The target is the preprotein translocase subunit SecB from Thermoproteaceae, possibly a single domain of it, and the starting design is an 80-residue minibinder that sits along one of its β-strands. All structures and outcomes here are computed, so each statement about binding is a prediction from a modeled interface and not a measurement.

Target sequence: MSLAGIRFDYIHAERVASPPPNTPLQLQMNYQIEADRAVRRGNVLELPFALALTTNPNAVTLTIRGVAVIQGEVDPRNLPPHIAVPLMQMAMFEASLILRELGMPPPIYIQQGGGPQQQQQTRYF

Starting design: GEVTIYVRIKKSGIEVEVTIRIDDDNRISWLNIDIRAAGKDSKLLRRIFRGAGEVASSFRKEEDLEEAIREKIESVIEEN

Here is the predicted structure of the unmutated complex.
Amino acid sequence: MSLAGIRFDYIHAERVASPPPNTPLQLQMNYQIEADRAVRRGNVLELPFALALTTNPNAVTLTIRGVAVIQGEVDPRNLPPHIAVPLMQMAMFEASLILRELGMPPPIYIQQGGGPQQQQQTRYF
Amino acid sequence: GEVTIYVRIKKSGIEVEVTIRIDDDNRISWLNIDIRAAGKDSKLLRRIFRGAGEVASSFRKEEDLEEAIREKIESVIEEN
Repeated sequence: MSLAGIRFDYIHAERVASPPPNTPLQLQMNYQIEADRAVRRGNVLELPFALALTTNPNAVTLTIRGVAVIQGEVDPRNLPPHIAVPLMQMAMFEASLILRELGMPPPIYIQQGGGPQQQQQTRYF
Repeated sequence: GEVTIYVRIKKSGIEVEVTIRIDDDNRISWLNIDIRAAGKDSKLLRRIFRGAGEVASSFRKEEDLEEAIREKIESVIEEN
């Protein structure tokens, strides 16, 4: 079983004219798999997902809805890590490309020395 | 006061709505883009975003902006 790709159904993007210059922006992301709405089409599972991204202070809002295309037998309510992790990474990567098309958020400053990559904290772009 | 421009394009199963607010200094103060599509490739949708943004950032006249956005987005959709 493998993740074949993602497709998009809906994108909402909003940018205010003047993000504060030299102001640290905190990225907040909500990512969810909508397993109850999964559809099997032959050997392929179409798995809906949603990603919402906002900044604090508010400069950009982005909402994406799409479908992951997964080949083989998979339980949509219990995705193995070799499917779940790449899916989230692909969704986040596509979101970052869309943010670039919006004119890029300002740099994010990090006050404390770098925490380990193991922490599940908001990541800067 | 502020002026709001709204463009709606419906072509080839893709709906695009662009809303632009122009302030008293004739600058774009807010940009909103909504795309509804039936499982389209992300590359196409990103090109639509790029097209709208490029036209908006080169804005010179209010009345030209609506047609320029429409023509650009329709061209991107037709090329794919």

The binder's third strand runs antiparallel to the target's, with binder Ser29, Leu31, Ile33, Ile35 and Ala37 making backbone hydrogen bonds to target Ala17, Arg15, Ala13, Ile11 and Asp9, respectively. Between these, binder Trp30, Asn32, Asp34 and Arg36 face target Glu14, His12 and Tyr10. A loop then leads into the binder's first helix, where Ser42, Leu45, Arg46, Phe49 and Arg50 meet the other face of the target strand and a target helix bearing Glu94, Leu97, Ile98 and Glu101. Each candidate carries one or more swaps in the binder and is compared with the current lead, initially this design.

Relative to the starting design, Phe49Tyr is predicted to disfavor complex formation. The binder's Phe49 lies against target Ala13, Ile98 and Glu101, whereas the tyrosine variant cannot be placed reliably on the target. The only addition is a hydroxyl, which suggests that this largely nonpolar site lacks either the room or a hydrogen-bonding partner for it.

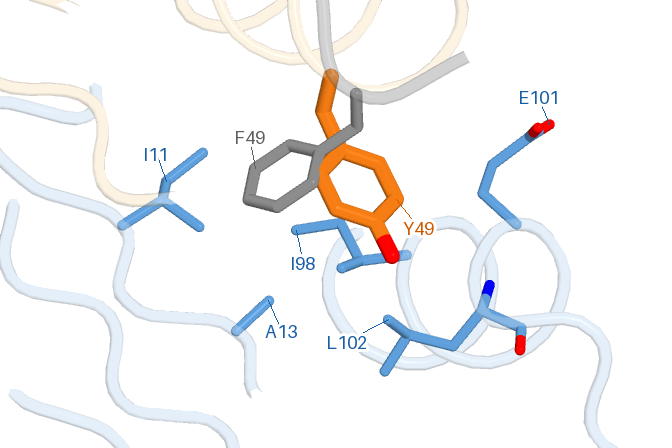
Phe49Tyr beside target Ile11, Ala13, Ile98, Glu101 and Leu102, with the old side chain gray, the new one orange and the target's residues blue. In every panel, a dashed line is a polar contact in that particular model; the description keeps to bonds found in a majority of the models.

For the Ala37Leu/Phe49Asp variant, modeled binding deteriorates. Binder Ala37, in the loop, makes a backbone hydrogen bond to target Asp9, and Phe49 supplies a ring to the helical side of the interface. With both replaced, no dependable pose emerges, and this candidate alone cannot apportion the loss.

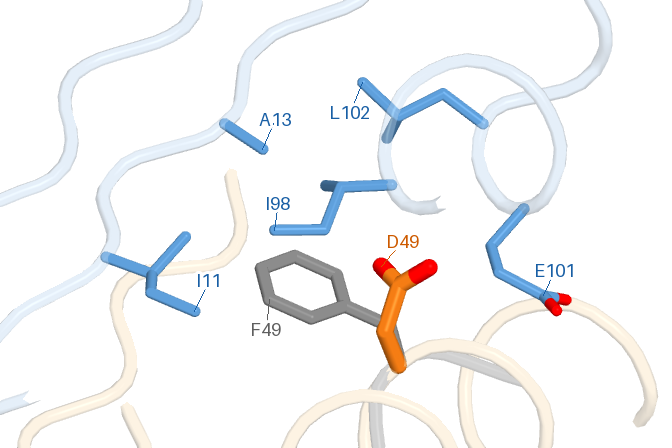
Phe49Asp, with the variant laid onto the earlier design's pose, near target Ile11, Ala13, Ile98, Glu101 and Leu102.

Ser42Tyr diminishes the predicted affinity. The small serine in the binder's helix touches target Phe8 and hydrogen-bonds to Glu94. With tyrosine the binder's position becomes uncertain, plausibly because the ring is too large for the space and would hold its hydroxyl far from where serine's sits.

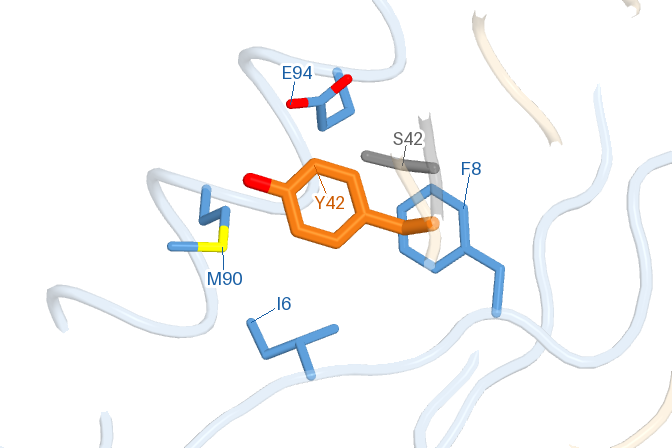
Ser42Tyr with target Ile6, Phe8, Met90 and Glu94.

Phe49Asp on its own is expected to make a worse binder. In place of the ring's contacts with target Ala13, Ile98 and Glu101 there is again no settled arrangement. Aspartate removes hydrophobic surface and would bring a negative charge near Glu101, both likely penalties. This swap could account for the earlier paired loss, leaving the effect of Ala37Leu unknown.

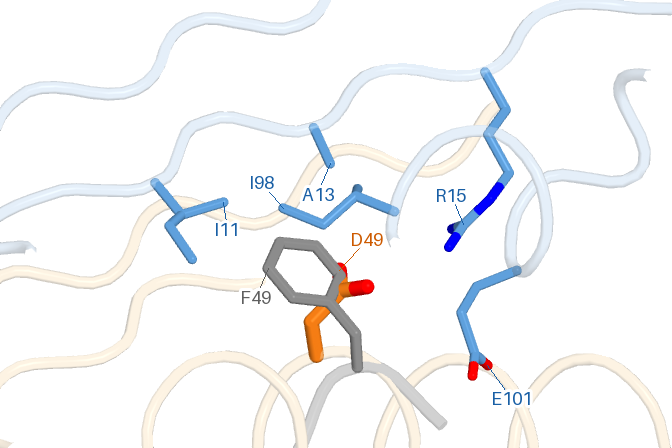
Phe49Asp among target Ile11, Ala13, Arg15, Ile98 and Glu101.

The Asn32Leu variant is predicted to bind more strongly than the starting design. On the binder's strand, asparagine hydrogen-bonds to target His12, while leucine rests against both His12 and Glu14. Nearby, binder Asp34 trades its packing against His12 for packing against Tyr10. A polar side chain is costly to strip of water, and the asparagine's hydrogen bond may not repay that cost. This candidate becomes the current lead.

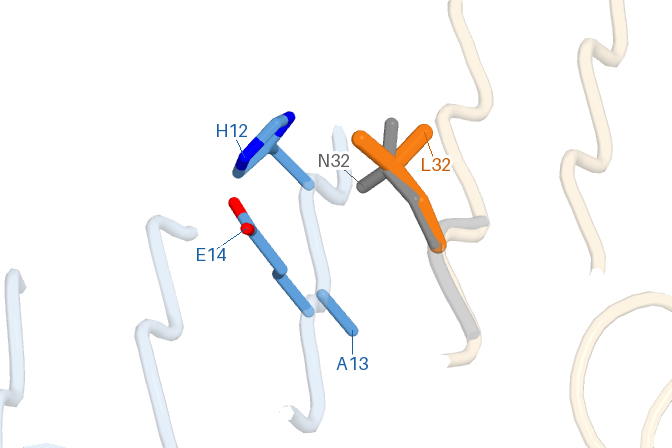
Asn32Leu opposite target His12, Ala13 and Glu14.

Against the new lead, Arg36His is predicted to be worse. The binder's arginine lies on target Tyr10, close to the like charge of target Arg65. Histidine keeps the Tyr10 contact and should ease the repulsion, but the backbone bond between binder Ser29 and target Ala17, at the far end of the strand, is lost. The local contacts do not explain this result, though evidently removing the charge is not enough.

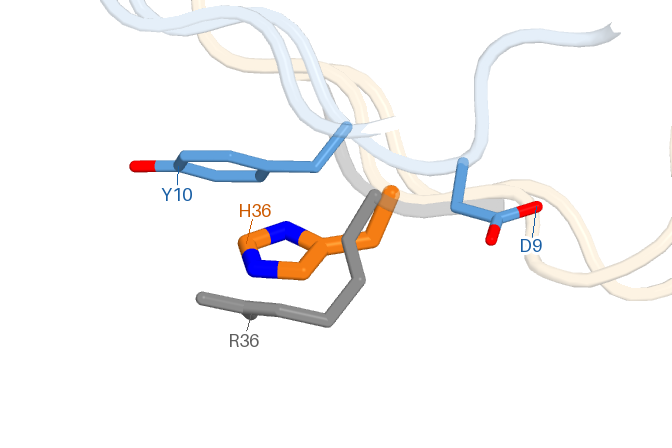
Arg36His next to target Asp9 and Tyr10.

Relative to the current lead, Ser42Tyr/Arg46Asn strongly disfavors complex formation in the model. In the lead's helix, Ser42 touches target Phe8, while Arg46 forms a salt bridge with Glu94 and leans on Leu97. The variant yields no trustworthy pose. Ser42Tyr is already unfavorable in the starting design, and a short, neutral asparagine may add to the damage by giving up the salt bridge, although that swap is not tested alone.

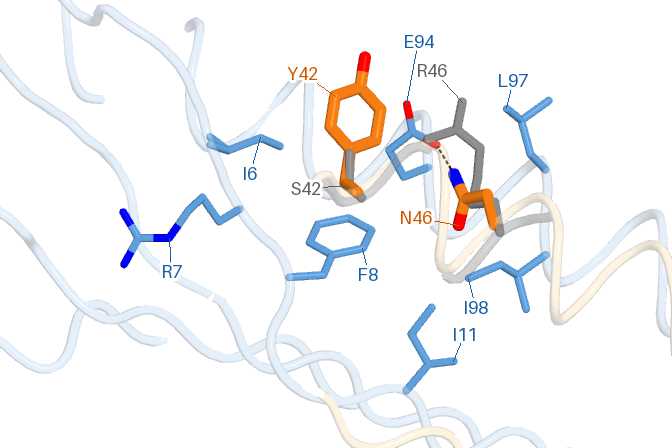
Ser42Tyr/Arg46Asn with target Ile6, Arg7, Phe8, Ile11, Glu94, Leu97 and Ile98.

For the Arg36Tyr variant, predicted binding improves. Tyrosine retains the binder's contact with target Tyr10 and puts no positive charge near target Arg65. Since histidine should also relieve that repulsion yet fares worse, the larger aromatic ring may be a better partner for Tyr10. The swap joins Asn32Leu in the current lead.

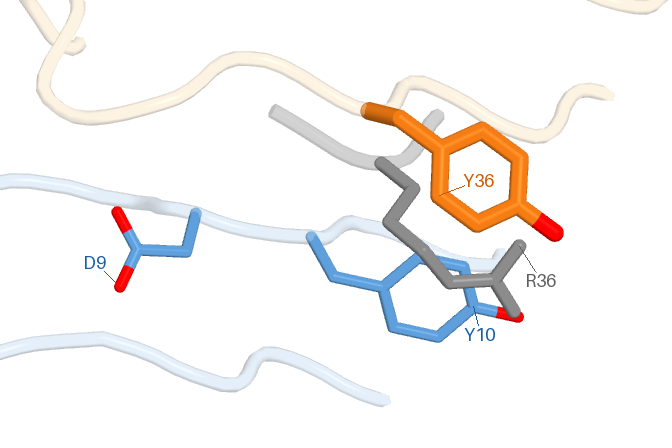
Arg36Tyr next to target Asp9 and Tyr10.

Ala38Pro sharply diminishes the computed affinity. Alanine, in the loop between the binder's strand and helix, only grazes target Asp9, yet with proline the complex has no well-defined geometry. The likely cause lies in the backbone: proline restricts its angles and lacks an amide hydrogen, which could distort the loop just where it follows the target's strand.

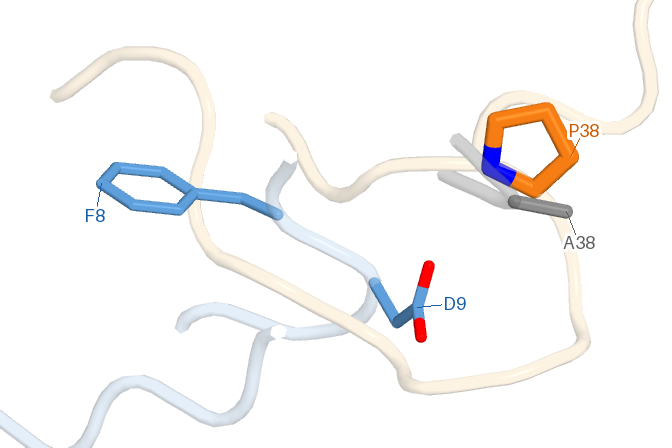
Ala38Pro, with the variant laid onto the earlier design's pose, beside target Phe8 and Asp9.

Ser42Leu/Leu45Phe is expected to make a much worse binder. In the lead, Ser42 touches target Phe8 and hydrogen-bonds to Glu94, and Leu45, a helical turn away, sits against Phe8 and Ile11. The variant cannot be positioned with any certainty. Both swaps add bulk to the same patch and one removes a hydroxyl, so crowding or the lost hydrogen bond may be responsible, but neither swap can be singled out.

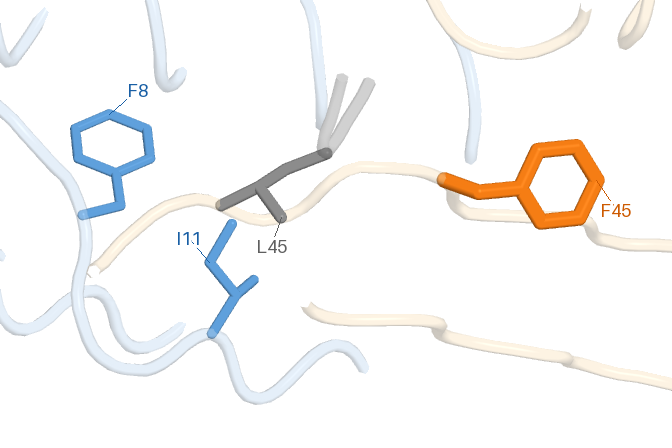
Leu45Phe, with the variant laid onto the earlier design's pose, near target Phe8 and Ile11.

The Gly53Val variant is predicted to show stronger binding than the current lead. Glycine at this point in the binder's helix has no lasting contact with the target, and valine merely brushes Glu101. However, binder Arg46 gains contact with target Ile98, and Phe49 with Leu102. The benefit may therefore be indirect, with a less flexible residue steadying the helix or adjusting how it seats. Val53 is carried forward.

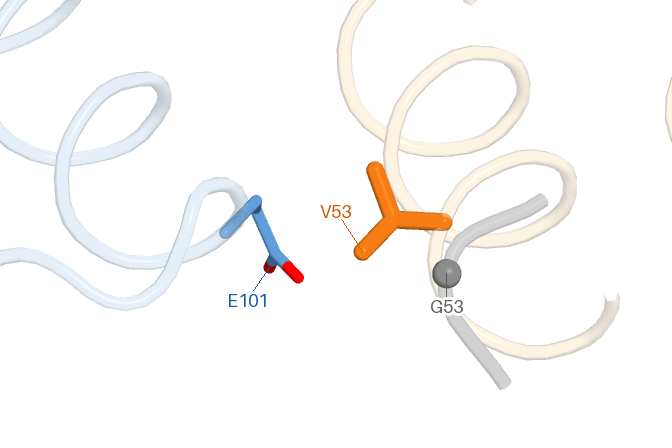
Gly53Val near target Glu101.

Leu31Ala comes out far worse than the current lead in predicted binding. Both residues make the same backbone hydrogen bond from the binder's strand to target Arg15, so the contacts do not account for the loss. One possibility is that the leucine side chain supports the packing that holds the binder's strand and helix in place.

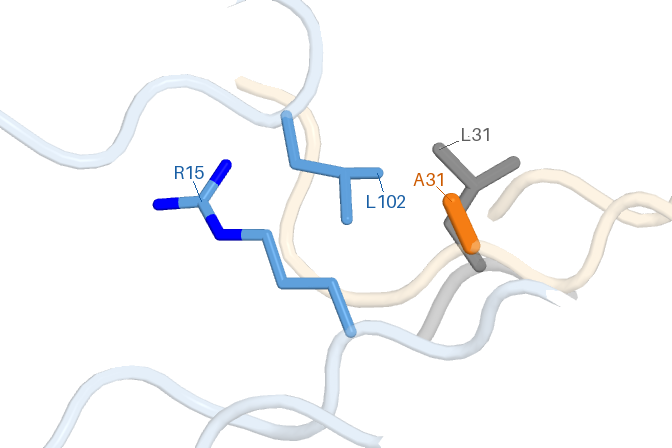
Leu31Ala with target Arg15 and Leu102.

Relative to the current lead, Trp30Tyr seems to leave modeled complex formation unaffected. Tryptophan on the binder's strand both covers target Glu14 and hydrogen-bonds to it. Tyrosine does the same and also reaches Val16. Each offers a flat ring with a hydrogen-bond donor, which may make them interchangeable here, and the lead keeps Trp30.

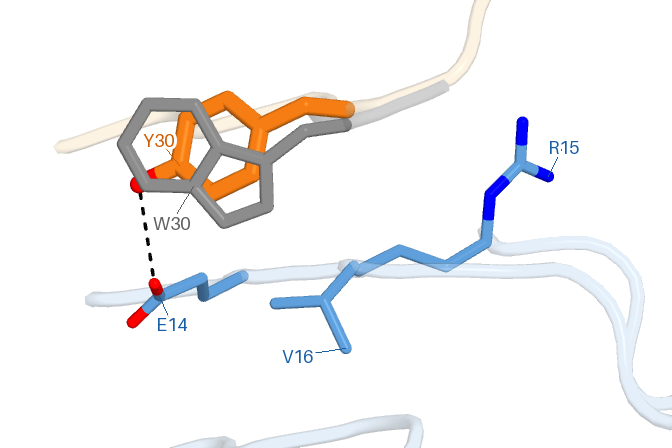
Trp30Tyr opposite target Glu14, Arg15 and Val16.

For the Leu32Ala variant, predicted binding persists about unchanged. Alanine still touches target Glu14 but no longer reaches His12, and binder Trp30 loses its hydrogen bond to Glu14. Neither contact appears essential, which suggests that the earlier gain at position 32 owes more to replacing asparagine with a nonpolar residue than to leucine's size. Leu32 stays.

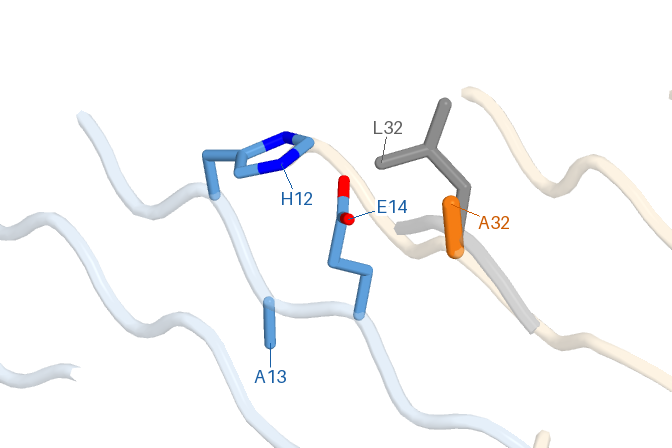
Leu32Ala opposite target His12, Ala13 and Glu14.

Asp34Glu leaves the computed affinity essentially intact. Either acid on the binder's strand hydrogen-bonds to target Tyr10 and His12 and lies against His12. Binder Arg46 loses its contact with target Ile98, at no evident cost. The site apparently accommodates a carboxylate on either length of side chain, and Asp34 is retained.

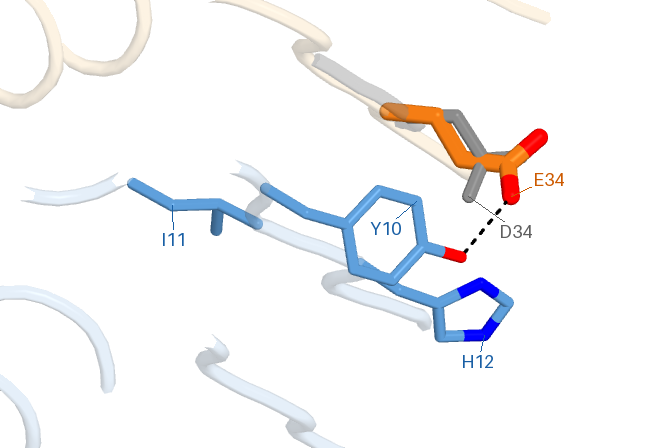
Asp34Glu with target Tyr10, Ile11 and His12.

Leu31Pro is expected to make a worse binder. Proline keeps a hydrogen bond from its backbone to target Arg15, but having no amide hydrogen it cannot pair as a normal strand residue does, and the pose shifts. Binder Ser29 loses its backbone bond to target Ala17, while Trp30 leaves Glu14 to lie against Arg15 and Ala17 and hydrogen-bond to the Ala17 backbone. These new contacts seem not to compensate for the disturbed pairing and the missing leucine side chain.

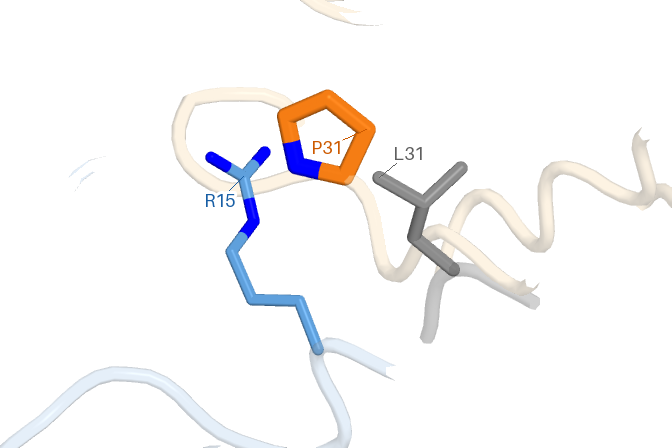
Leu31Pro, with the old binder laid onto the new pose, beside target Arg15.

The Arg27Lys/Leu45Val variant is predicted to bind more strongly than the current lead. Position 27, in a binder loop, has no persistent target contact with either side chain. In the helix, Leu45 touches target Phe8 and Ile11, whereas valine touches Ile11 and Ile98, and binder Asp34 gains packing against target Tyr10. The shorter side chain may let the helix settle more closely, but the swaps are made together and neither can take the credit alone. Both are kept.

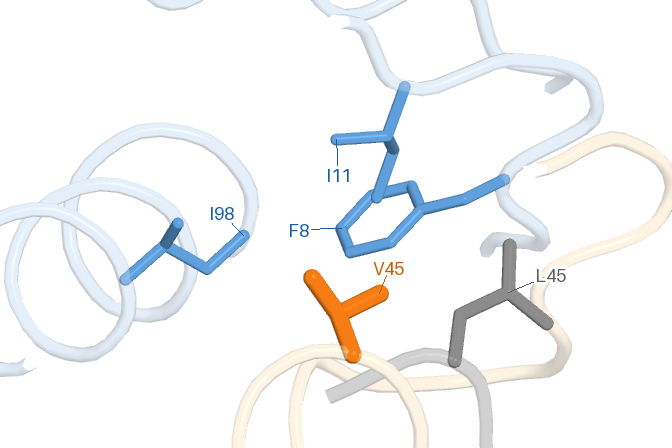
Leu45Val among target Phe8, Ile11 and Ile98.

This last candidate is the best overall. It carries Arg27Lys/Asn32Leu/Arg36Tyr/Leu45Val/Gly53Val and is predicted to bind far better than the starting design, through a confidently modeled interface in which the backbone pairing extends from binder Ala38 and Gly39 to target Phe8.

Final design: GEVTIYVRIKKSGIEVEVTIRIDDDNKISWLLIDIYAAGKDSKLVRRIFRGAVEVASSFRKEEDLEEAIREKIESVIEEN

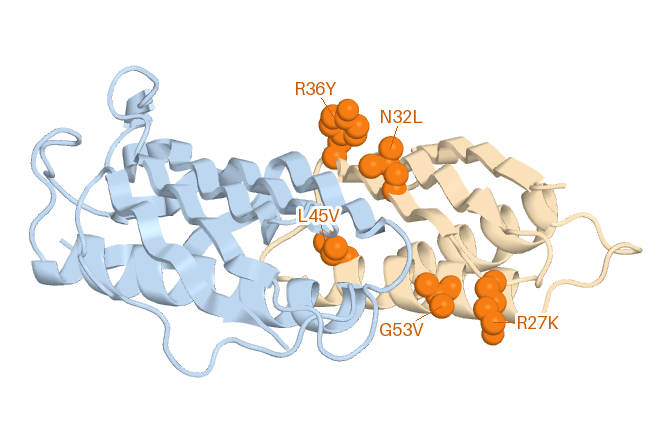
The whole final complex, with the target pale blue, the binder pale orange and the side chains that differ from the start as orange spheres.

For this target, the predictions favor a binder that pairs its backbone with the strand from Phe8 to Ala17 and lays a helix against the stretch from Glu94 to Leu102. Along the binder's strand, they favor tryptophan or tyrosine at 30 beside target Glu14, leucine at 31, a nonpolar residue such as leucine or alanine at 32, either acid at 34 for target Tyr10 and His12, and tyrosine at 36 against Tyr10. In the binder's helix, they favor a small serine at 42 to bond with target Glu94, a compact aliphatic residue at 45 (valine, tested only alongside Lys27), phenylalanine at 49 and valine over glycine at 53. Binder Arg46 and Arg50 remain in the best design, the first lying along target Leu97, Ile98 and Glu101 and the second forming a salt bridge with Glu101. The predictions count against proline at 31 or 38, alanine at 31, histidine at 36, added bulk around 42 and 45, and a hydroxyl or negative charge at 49.